# Substitutions in a minibinder against histidine-containing protein

The target was histidine-containing protein (transferase.6A).

Target sequence: MKIFRKCDNMIMINLDCLETASKLVSMCEKYKDQMDMDVIYGRYVIDACSILAVTSLVGNIVKIQANCNDNSSLQSLKNDIISIGGWVPIQFKKE

Starting minibinder: SDRAIARTLIRESAESMRKVPIKDMPDILAEFDAKLNKLDSKVAKPAKMRIAEIYLEIKKAKLAN

The predicted pose of the binder on its target:
Amino acid sequence: MKIFRKCDNMIMINLDCLETASKLVSMCEKYKDQMDMDVIYGRYVIDACSILAVTSLVGNIVKIQANCNDNSSLQSLKNDIISIGGWVPIQFKKE
Amino acid sequence: SDRAIARTLIRESAESMRKVPIKDMPDILAEFDAKLNKLDSKVAKPAKMRIAEIYLEIKKAKLAN
Repeated sequence: MKIFRKCDNMIMINLDCLETASKLVSMCEKYKDQMDMDVIYGRYVIDACSILAVTSLVGNIVKIQANCNDNSSLQSLKNDIISIGGWVPIQFKKE
Repeated sequence: SDRAIARTLIRESAESMRKVPIKDMPDILAEFDAKLNKLDSKVAKPAKMRIAEIYLEIKKAKLAN
């Protein structure tokens, strides 16, 4: 059986302060017409473009998940988030 | 005016957040985010930033106790 995974769109960031949260929201807002972006922390799944929701998670390491079939836009988002301190986690394939 | 409404929403959000434990404060933020989204973005964005600052101040105060 051939397994093709859709674009794995997890980016991590340490929301250490309000400035970081504001920068993350600004980067995500650039792409709001192109993809859906969520910030995920435990049971919380919030709109990455909502400054108040993102601020509620300050003090934590969170992941950003984007739903996009366009790899160019996804790579651009990843690069922007990396530029403000994010990183792409190593993915482990299930066996 | 939108500016007067925003000042009232900032005050009300702070009052509401002071009354609840930290775990309930995100629900208050979501409520006020929805209210601010009805205002002109040039007024709403600074108000959201002010509420975000107040949230962190109140959270810090609650954690210190």

All structures and binding outcomes described here were computed rather than measured.

## p.Tyr55Phe

When p.Tyr55Phe was introduced into the starting design, predicted binding declined. Binder Tyr55, on helix 3, lay against target Thr55 and Ser56 and hydrogen-bonded to the backbone of that serine. Phenylalanine kept the packing but had no hydroxyl to make the bond, which probably explained the decline. Tyrosine was retained.

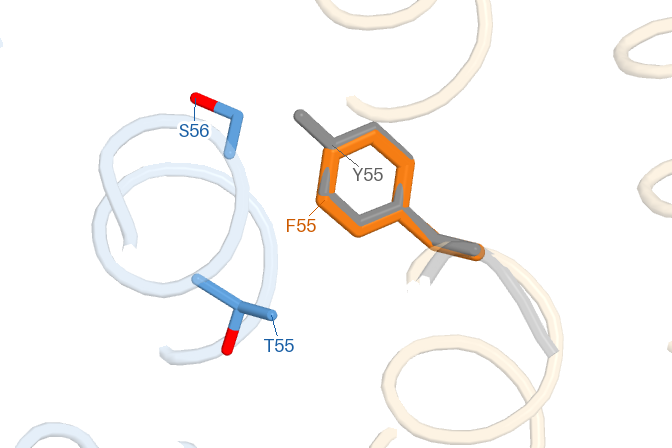
The p.Tyr55Phe substitution, with the old side chain in gray, the new one in orange, and target Thr55 and Ser56 in blue. Each close-up shows one of several predicted models, with close polar atoms joined by dashes; the text goes by what most predictions agree on, which may be fewer bonds.

## p.Ala52Leu

The predicted effect of p.Ala52Leu on binding was severely detrimental. Binder Ala52, on helix 3, sat against target Leu18 and Thr55, whereas the leucine variant could not be placed reliably on the target. An alanine at an interface often marks a close approach between helices, and a larger side chain may simply not have fitted. Alanine stayed.

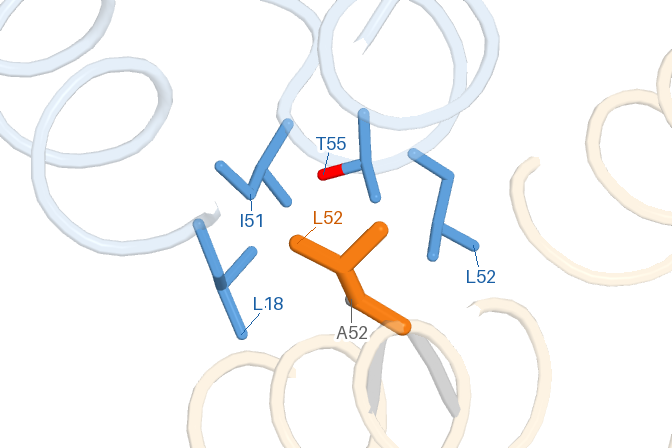
The p.Ala52Leu variant laid onto the earlier design's pose, with target Leu18, Ile51, Leu52 and Thr55.

## p.Asp33Glu and p.Lys38Gly

Judged against the running best, the joint effect of p.Asp33Glu and p.Lys38Gly was an improvement in predicted binding. On binder helix 2, Asp33 had touched only target Leu52. Glu33 kept that contact, added target Ser50, and hydrogen-bonded to the backbone of target Ile51 and Leu52.

Those residues begin a helix, where exposed backbone NH groups suit a carboxylate, and glutamate's extra methylene plausibly supplied the reach. Binder position 38, also on helix 2, made no lasting target contact before or after, but the substitutions were not tested separately, so neither could take sole credit. Both entered the running best.

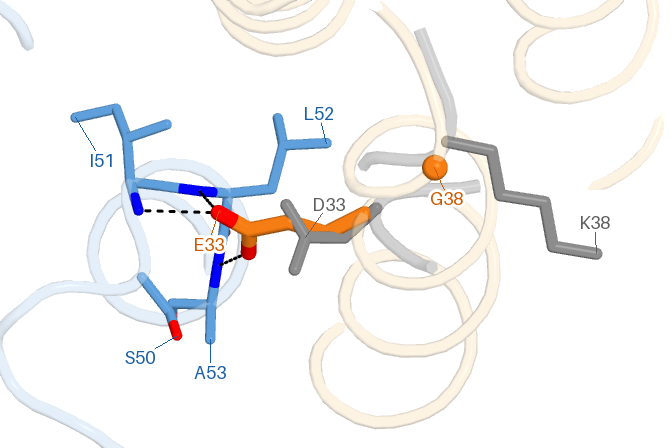
The p.Asp33Glu and p.Lys38Gly variant, with target Ser50, Ile51, Leu52 and Ala53.

## p.Glu53Lys

Little or no effect on affinity was expected from p.Glu53Lys. On binder helix 3, glutamate and lysine each rested against target Leu18. Tolerance of a charge reversal suggested that this contact used the hydrocarbon stretch common to both side chains. The running best kept Glu53.

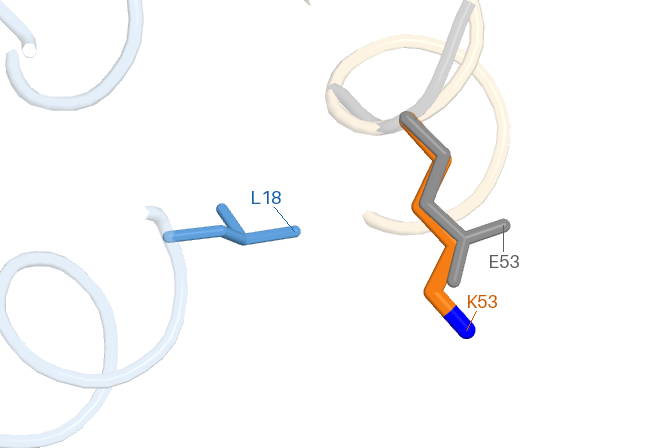
The p.Glu53Lys substitution beside target Leu18.

## p.Ala52His

With p.Ala52His present, the binder's modelled hold on the target loosened sharply. Where binder Ala52 had fitted against target Leu18 and Thr55, histidine left no dependable bound arrangement. Histidine and leucine differ in polarity but are both much larger than alanine, so crowding was the likeliest shared cause. The substitution was dropped.

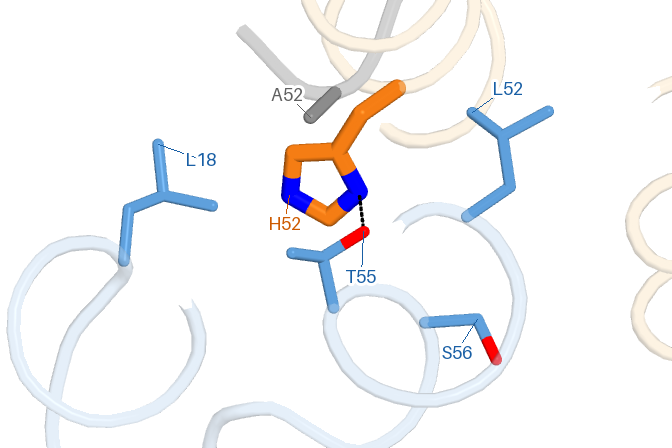
The p.Ala52His substitution, with target Leu18, Leu52, Thr55 and Ser56.

## p.Glu33Gln

When p.Glu33Gln was introduced into the running best, computed binding declined. Binder Gln33 still touched target Leu52 and bonded to its backbone, and it formed a hydrogen bond to target Ser50, but the bond to the backbone of target Ile51 was gone. Glutamine matches glutamate's length while giving up the charge and an acceptor oxygen, so reach alone seemed insufficient at this helix end. Glu33 remained.

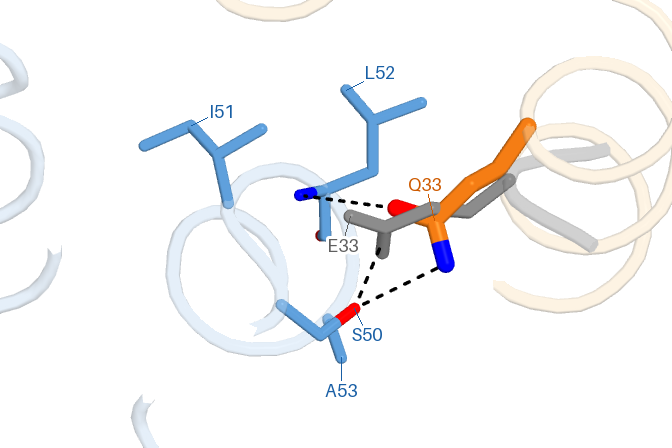
The p.Glu33Gln substitution, with target Ser50, Ile51, Leu52 and Ala53.

## p.Pro26Met

The effect of p.Pro26Met on predicted binding was detrimental. Binder Pro26, on helix 2, leaned on target Ser56, and methionine did the same, so the contacts did not explain the result. Proline's compact, rigid ring may have helped to shape this part of the helix. It was kept.

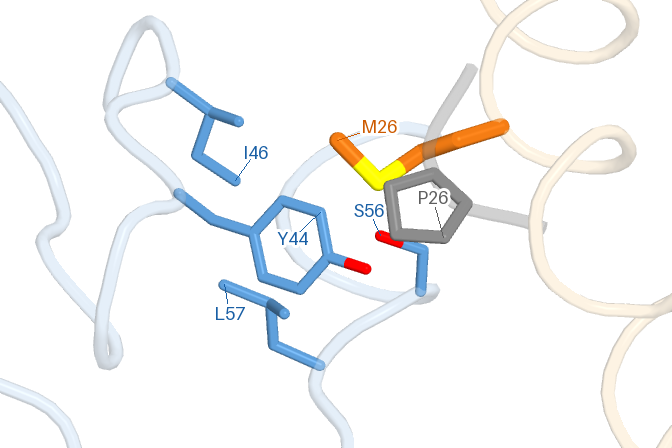
The p.Pro26Met substitution, with target Tyr44, Ile46, Ser56 and Leu57.

## p.Ile51Ala

For p.Ile51Ala, the expected effect on affinity was strongly detrimental. Binder Ile51, on helix 3, had pressed against target Leu52, which alanine scarcely reached. Binder Glu33 also lost its hydrogen bond to the backbone of the target's own Ile51. Removing hydrophobic bulk thus appeared to disturb a polar contact made from another helix, as well as the local packing. Isoleucine stayed.

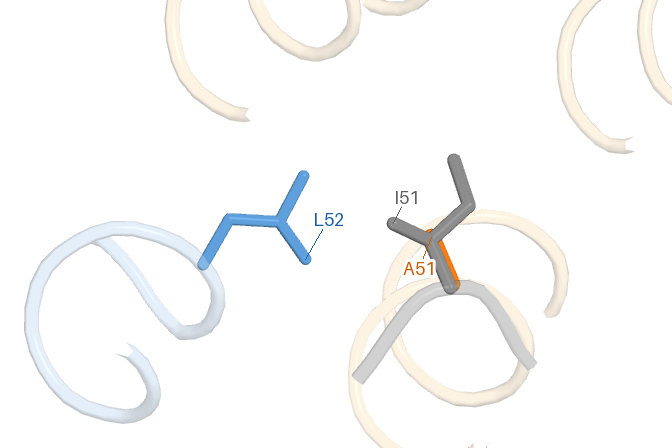
The p.Ile51Ala substitution beside target Leu52.

## p.Leu29Met and p.Leu56Ala

With p.Leu29Met and p.Leu56Ala both present, the binder's hold was predicted to loosen greatly. On binder helix 2, Met29 touched target Leu52 and Ser56, where the running best's Leu29 touched only the former. On binder helix 3, Leu56 had covered target Leu18, Thr55 and Val58, but alanine made no persistent contact. Uncovering that largely nonpolar patch was a plausible cause, although a cost from methionine could not be excluded. Neither substitution was kept.

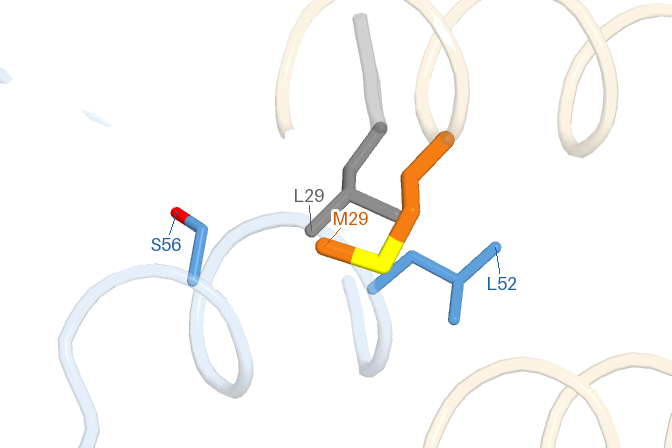
The p.Leu29Met substitution, with target Leu52 and Ser56.

## p.Lys23Gln

When p.Lys23Gln was introduced, predicted binding held roughly steady. Neither lysine nor glutamine at this position on binder helix 2 consistently touched the target, which fitted the small consequence of removing the charge. The running best retained Lys23.

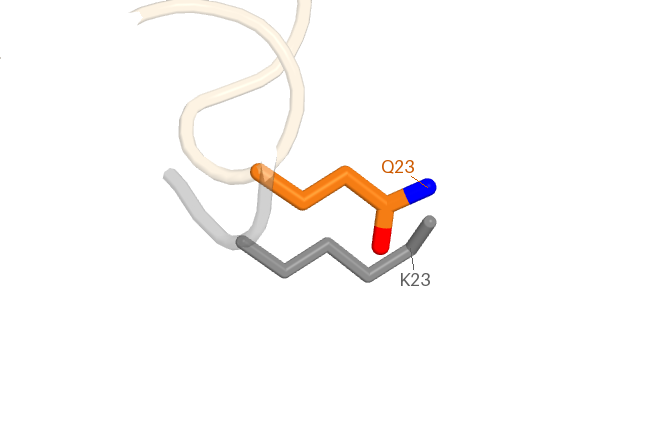
The p.Lys23Gln substitution, with no target residue near enough to draw.

## p.Phe32Tyr

The computed effect of p.Phe32Tyr on binding was favorable. Neither ring at this position on binder helix 2 made lasting contact with the target, so direct contacts offered no explanation. The added hydroxyl might have influenced how the binder's helices settled, or how neighboring binder Glu33 was presented, but that remained conjecture. Tyr32 was carried forward in the new running best.

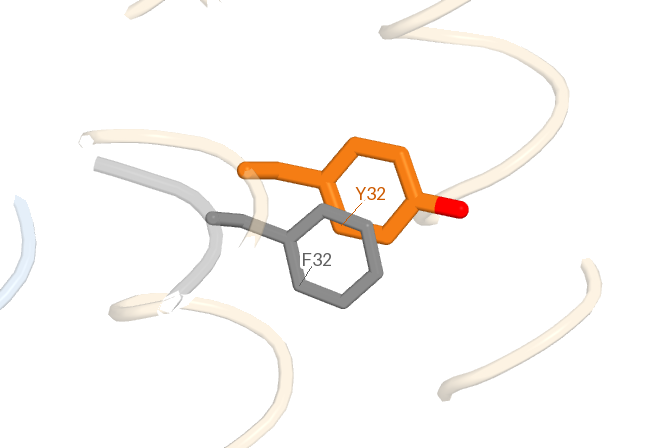
The p.Phe32Tyr substitution, with no target residue close enough to be shown.

## p.Leu56Glu

Judged against the running best, the effect of p.Leu56Glu was a reduction in predicted binding. Binder Glu56 still touched target Leu18 but gave up leucine's contacts with target Thr55 and Val58. A carboxylate is costly to strip of water and probably suited this patch poorly. A salt bridge appeared between binder Lys45 and target Glu29, evidently without making up the loss. Leu56 stayed.

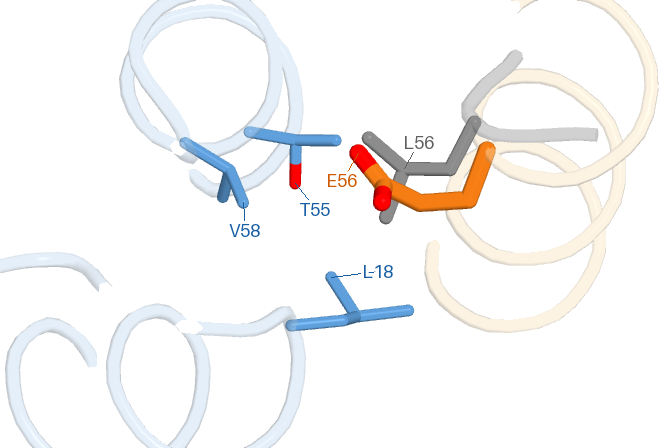
The p.Leu56Glu substitution, with target Leu18, Thr55 and Val58.

## p.Tyr55Leu

For p.Tyr55Leu, the expected effect on affinity was detrimental. Like phenylalanine earlier, binder Leu55 lay against target Thr55 and Ser56 without bonding to the serine's backbone, again pointing to the value of tyrosine's hydroxyl.

Contacts also shifted elsewhere. Binder Lys23 gained a backbone hydrogen bond with target Tyr44, binder Pro26 touched that same residue, and binder Lys59 bonded to the backbone of target Ser56. Meanwhile, binder Met49 parted from target Ile51, and binder Ala52 from target Leu18. Tyrosine was retained.

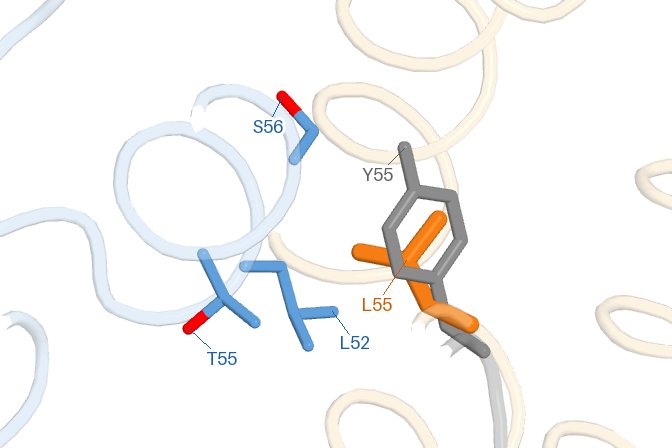
The p.Tyr55Leu substitution, with target Leu52, Thr55 and Ser56.

## p.Lys48Val and p.Met49Phe

Once p.Lys48Val and p.Met49Phe were present, the modelled hold on the target weakened drastically. On binder helix 3, Lys48 had contacted target Ile51, while its neighbor Met49 spanned target Leu18, Ser22 and Ile51. The variant had no trustworthy placement. Short, branched valine and rigid phenylalanine may have followed the surface less well than the flexible originals, though their separate effects were unknown. Both were discarded.

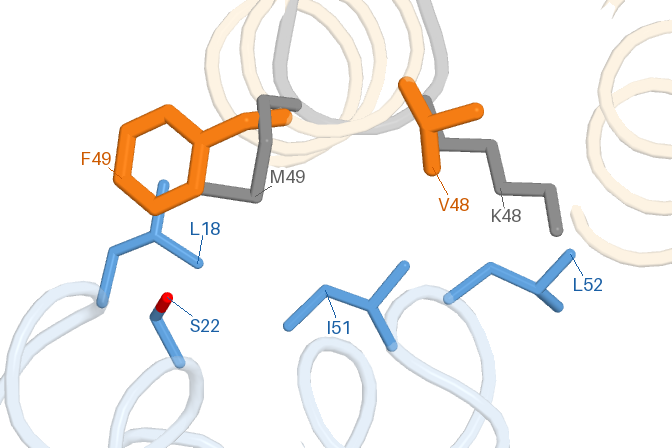
The p.Lys48Val and p.Met49Phe substitutions, with target Leu18, Ser22, Ile51 and Leu52.

## p.Pro26Leu and p.Glu33Phe

When p.Pro26Leu and p.Glu33Phe were introduced together, predicted binding fell steeply. Binder Pro26 had touched target Ser56, and binder Glu33 had hydrogen-bonded to target Ser50 and the backbone of target Ile51 and Leu52. The new complex was too uncertain for its contacts to be read. A phenyl ring cannot make those bonds, but replacing proline had also been costly before, so either change might have contributed. Neither was adopted.

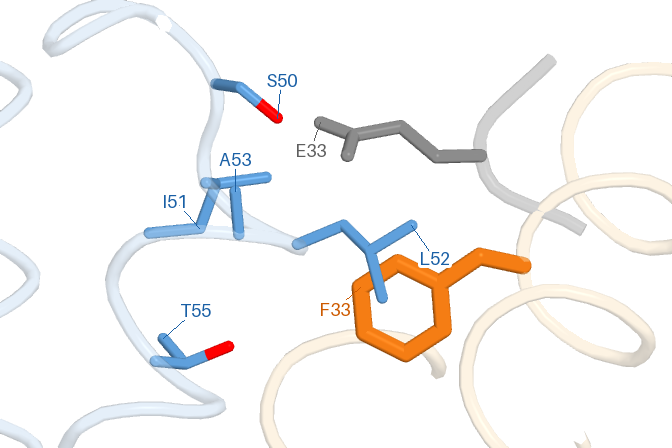
The p.Glu33Phe substitution, with target Ser50, Ile51, Leu52, Ala53 and Thr55.

## p.Leu29His

The predicted effect of p.Leu29His on binding was highly detrimental. In the running best, binder Leu29 nestled against target Leu52 and Ser56, whereas histidine gave no convincing bound structure. A flat, polar ring was probably a poor partner for the target's leucine, matching neither its shape nor its hydrophobic character. Leucine remained.

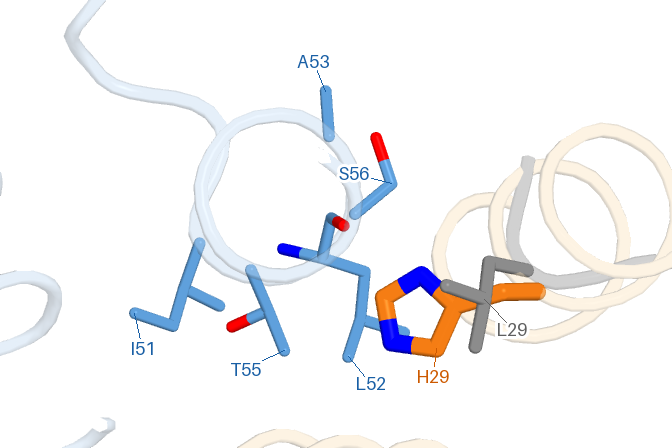
The p.Leu29His variant laid onto the earlier design's pose, with target Ile51, Leu52, Ala53, Thr55 and Ser56.

## p.Tyr55His and p.Leu56Ser

Relative to the running best, the effect of p.Tyr55His with p.Leu56Ser was a large reduction in computed binding. Binder Tyr55 and Leu56 had together covered target Leu18, Thr55, Ser56 and Val58, and the variant could not be positioned with confidence. The shorter, more polar pair probably sacrificed both packing and tyrosine's hydrogen bond, though the cost could not be divided between them. The running best was unchanged.

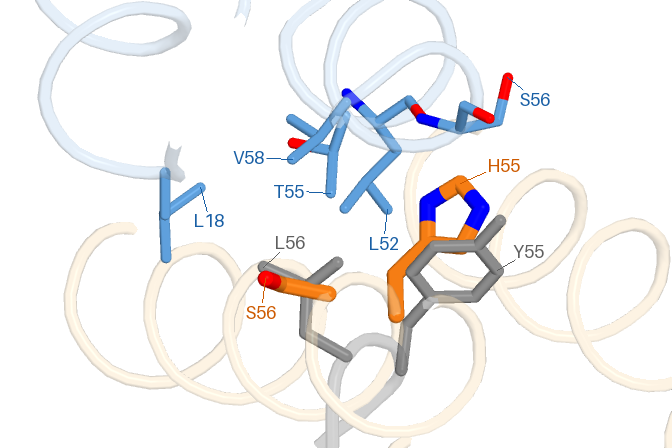
The p.Tyr55His and p.Leu56Ser variant laid onto the earlier design's pose, with target Leu18, Leu52, Thr55, Ser56 and Val58.

## p.Lys48Gln

For p.Lys48Gln, the expected effect on affinity was unfavorable. Binder Lys48 had lain against target Ile51, whereas glutamine touched target Leu52. Binder Glu33 lost its packing against target Ser50 and its bonds to the backbone of target Ile51 and Leu52, although binder Lys45 gained a salt bridge with target Glu29. The long, positive side chain at position 48 may therefore have helped to position the binder's glutamate. Lysine was kept.

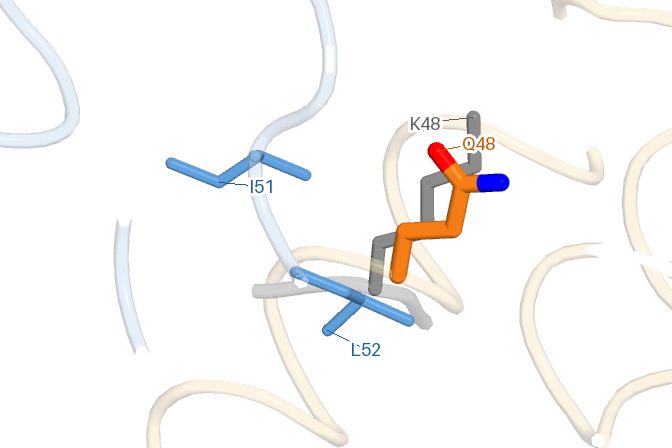
The p.Lys48Gln substitution, with target Ile51 and Leu52.

## The final design and what the predictions favored

The best design overall carried p.Phe32Tyr, p.Asp33Glu and p.Lys38Gly, and was predicted to bind far better than the starting minibinder.

Final sequence: SDRAIARTLIRESAESMRKVPIKDMPDILAEYEAKLNGLDSKVAKPAKMRIAEIYLEIKKAKLAN

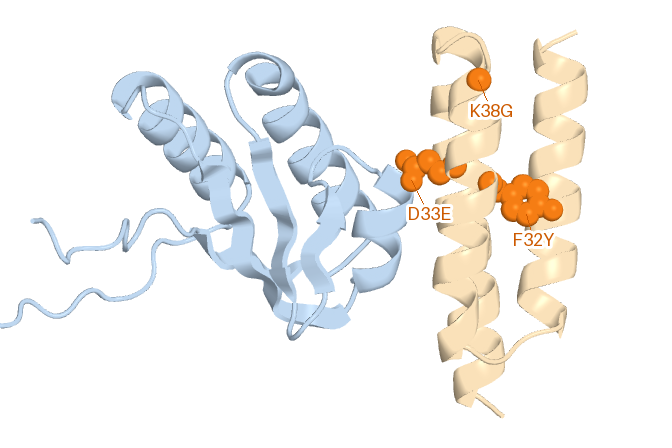
The whole final complex, with the target in pale blue, the binder in pale orange, and side chains that differ from the start as orange spheres.

The predictions favored close hydrophobic packing combined with hydrogen bonds to the target's backbone. At binder position 33, glutamate appeared to offer both the reach and the charge for the helix end at target Ser50, Ile51 and Leu52. At binder position 55, tyrosine supplied packing and a bond to the backbone of target Ser56 that phenylalanine and leucine could not make.

The favored packing placed binder Leu29 and Ile51 against target Leu52, and binder Leu56 over target Leu18, Thr55 and Val58. Binder position 52 did best as a small alanine, position 26 as proline and position 48 as lysine. Binder Met49 also lay in the interface, though it was never changed alone. Away from direct contact, binder Tyr32 was preferred to phenylalanine, while the contribution of binder Gly38 remained unresolved. Binder positions 23 and 53 tolerated the charge changes tried.

The predictions argued against bulk at binder position 52, truncation at 51, polar side chains at 29 or 56, and loss of the carboxylate at 33 or the hydroxyl at 55. New contacts elsewhere did not compensate when this central packing and hydrogen bonding were disturbed.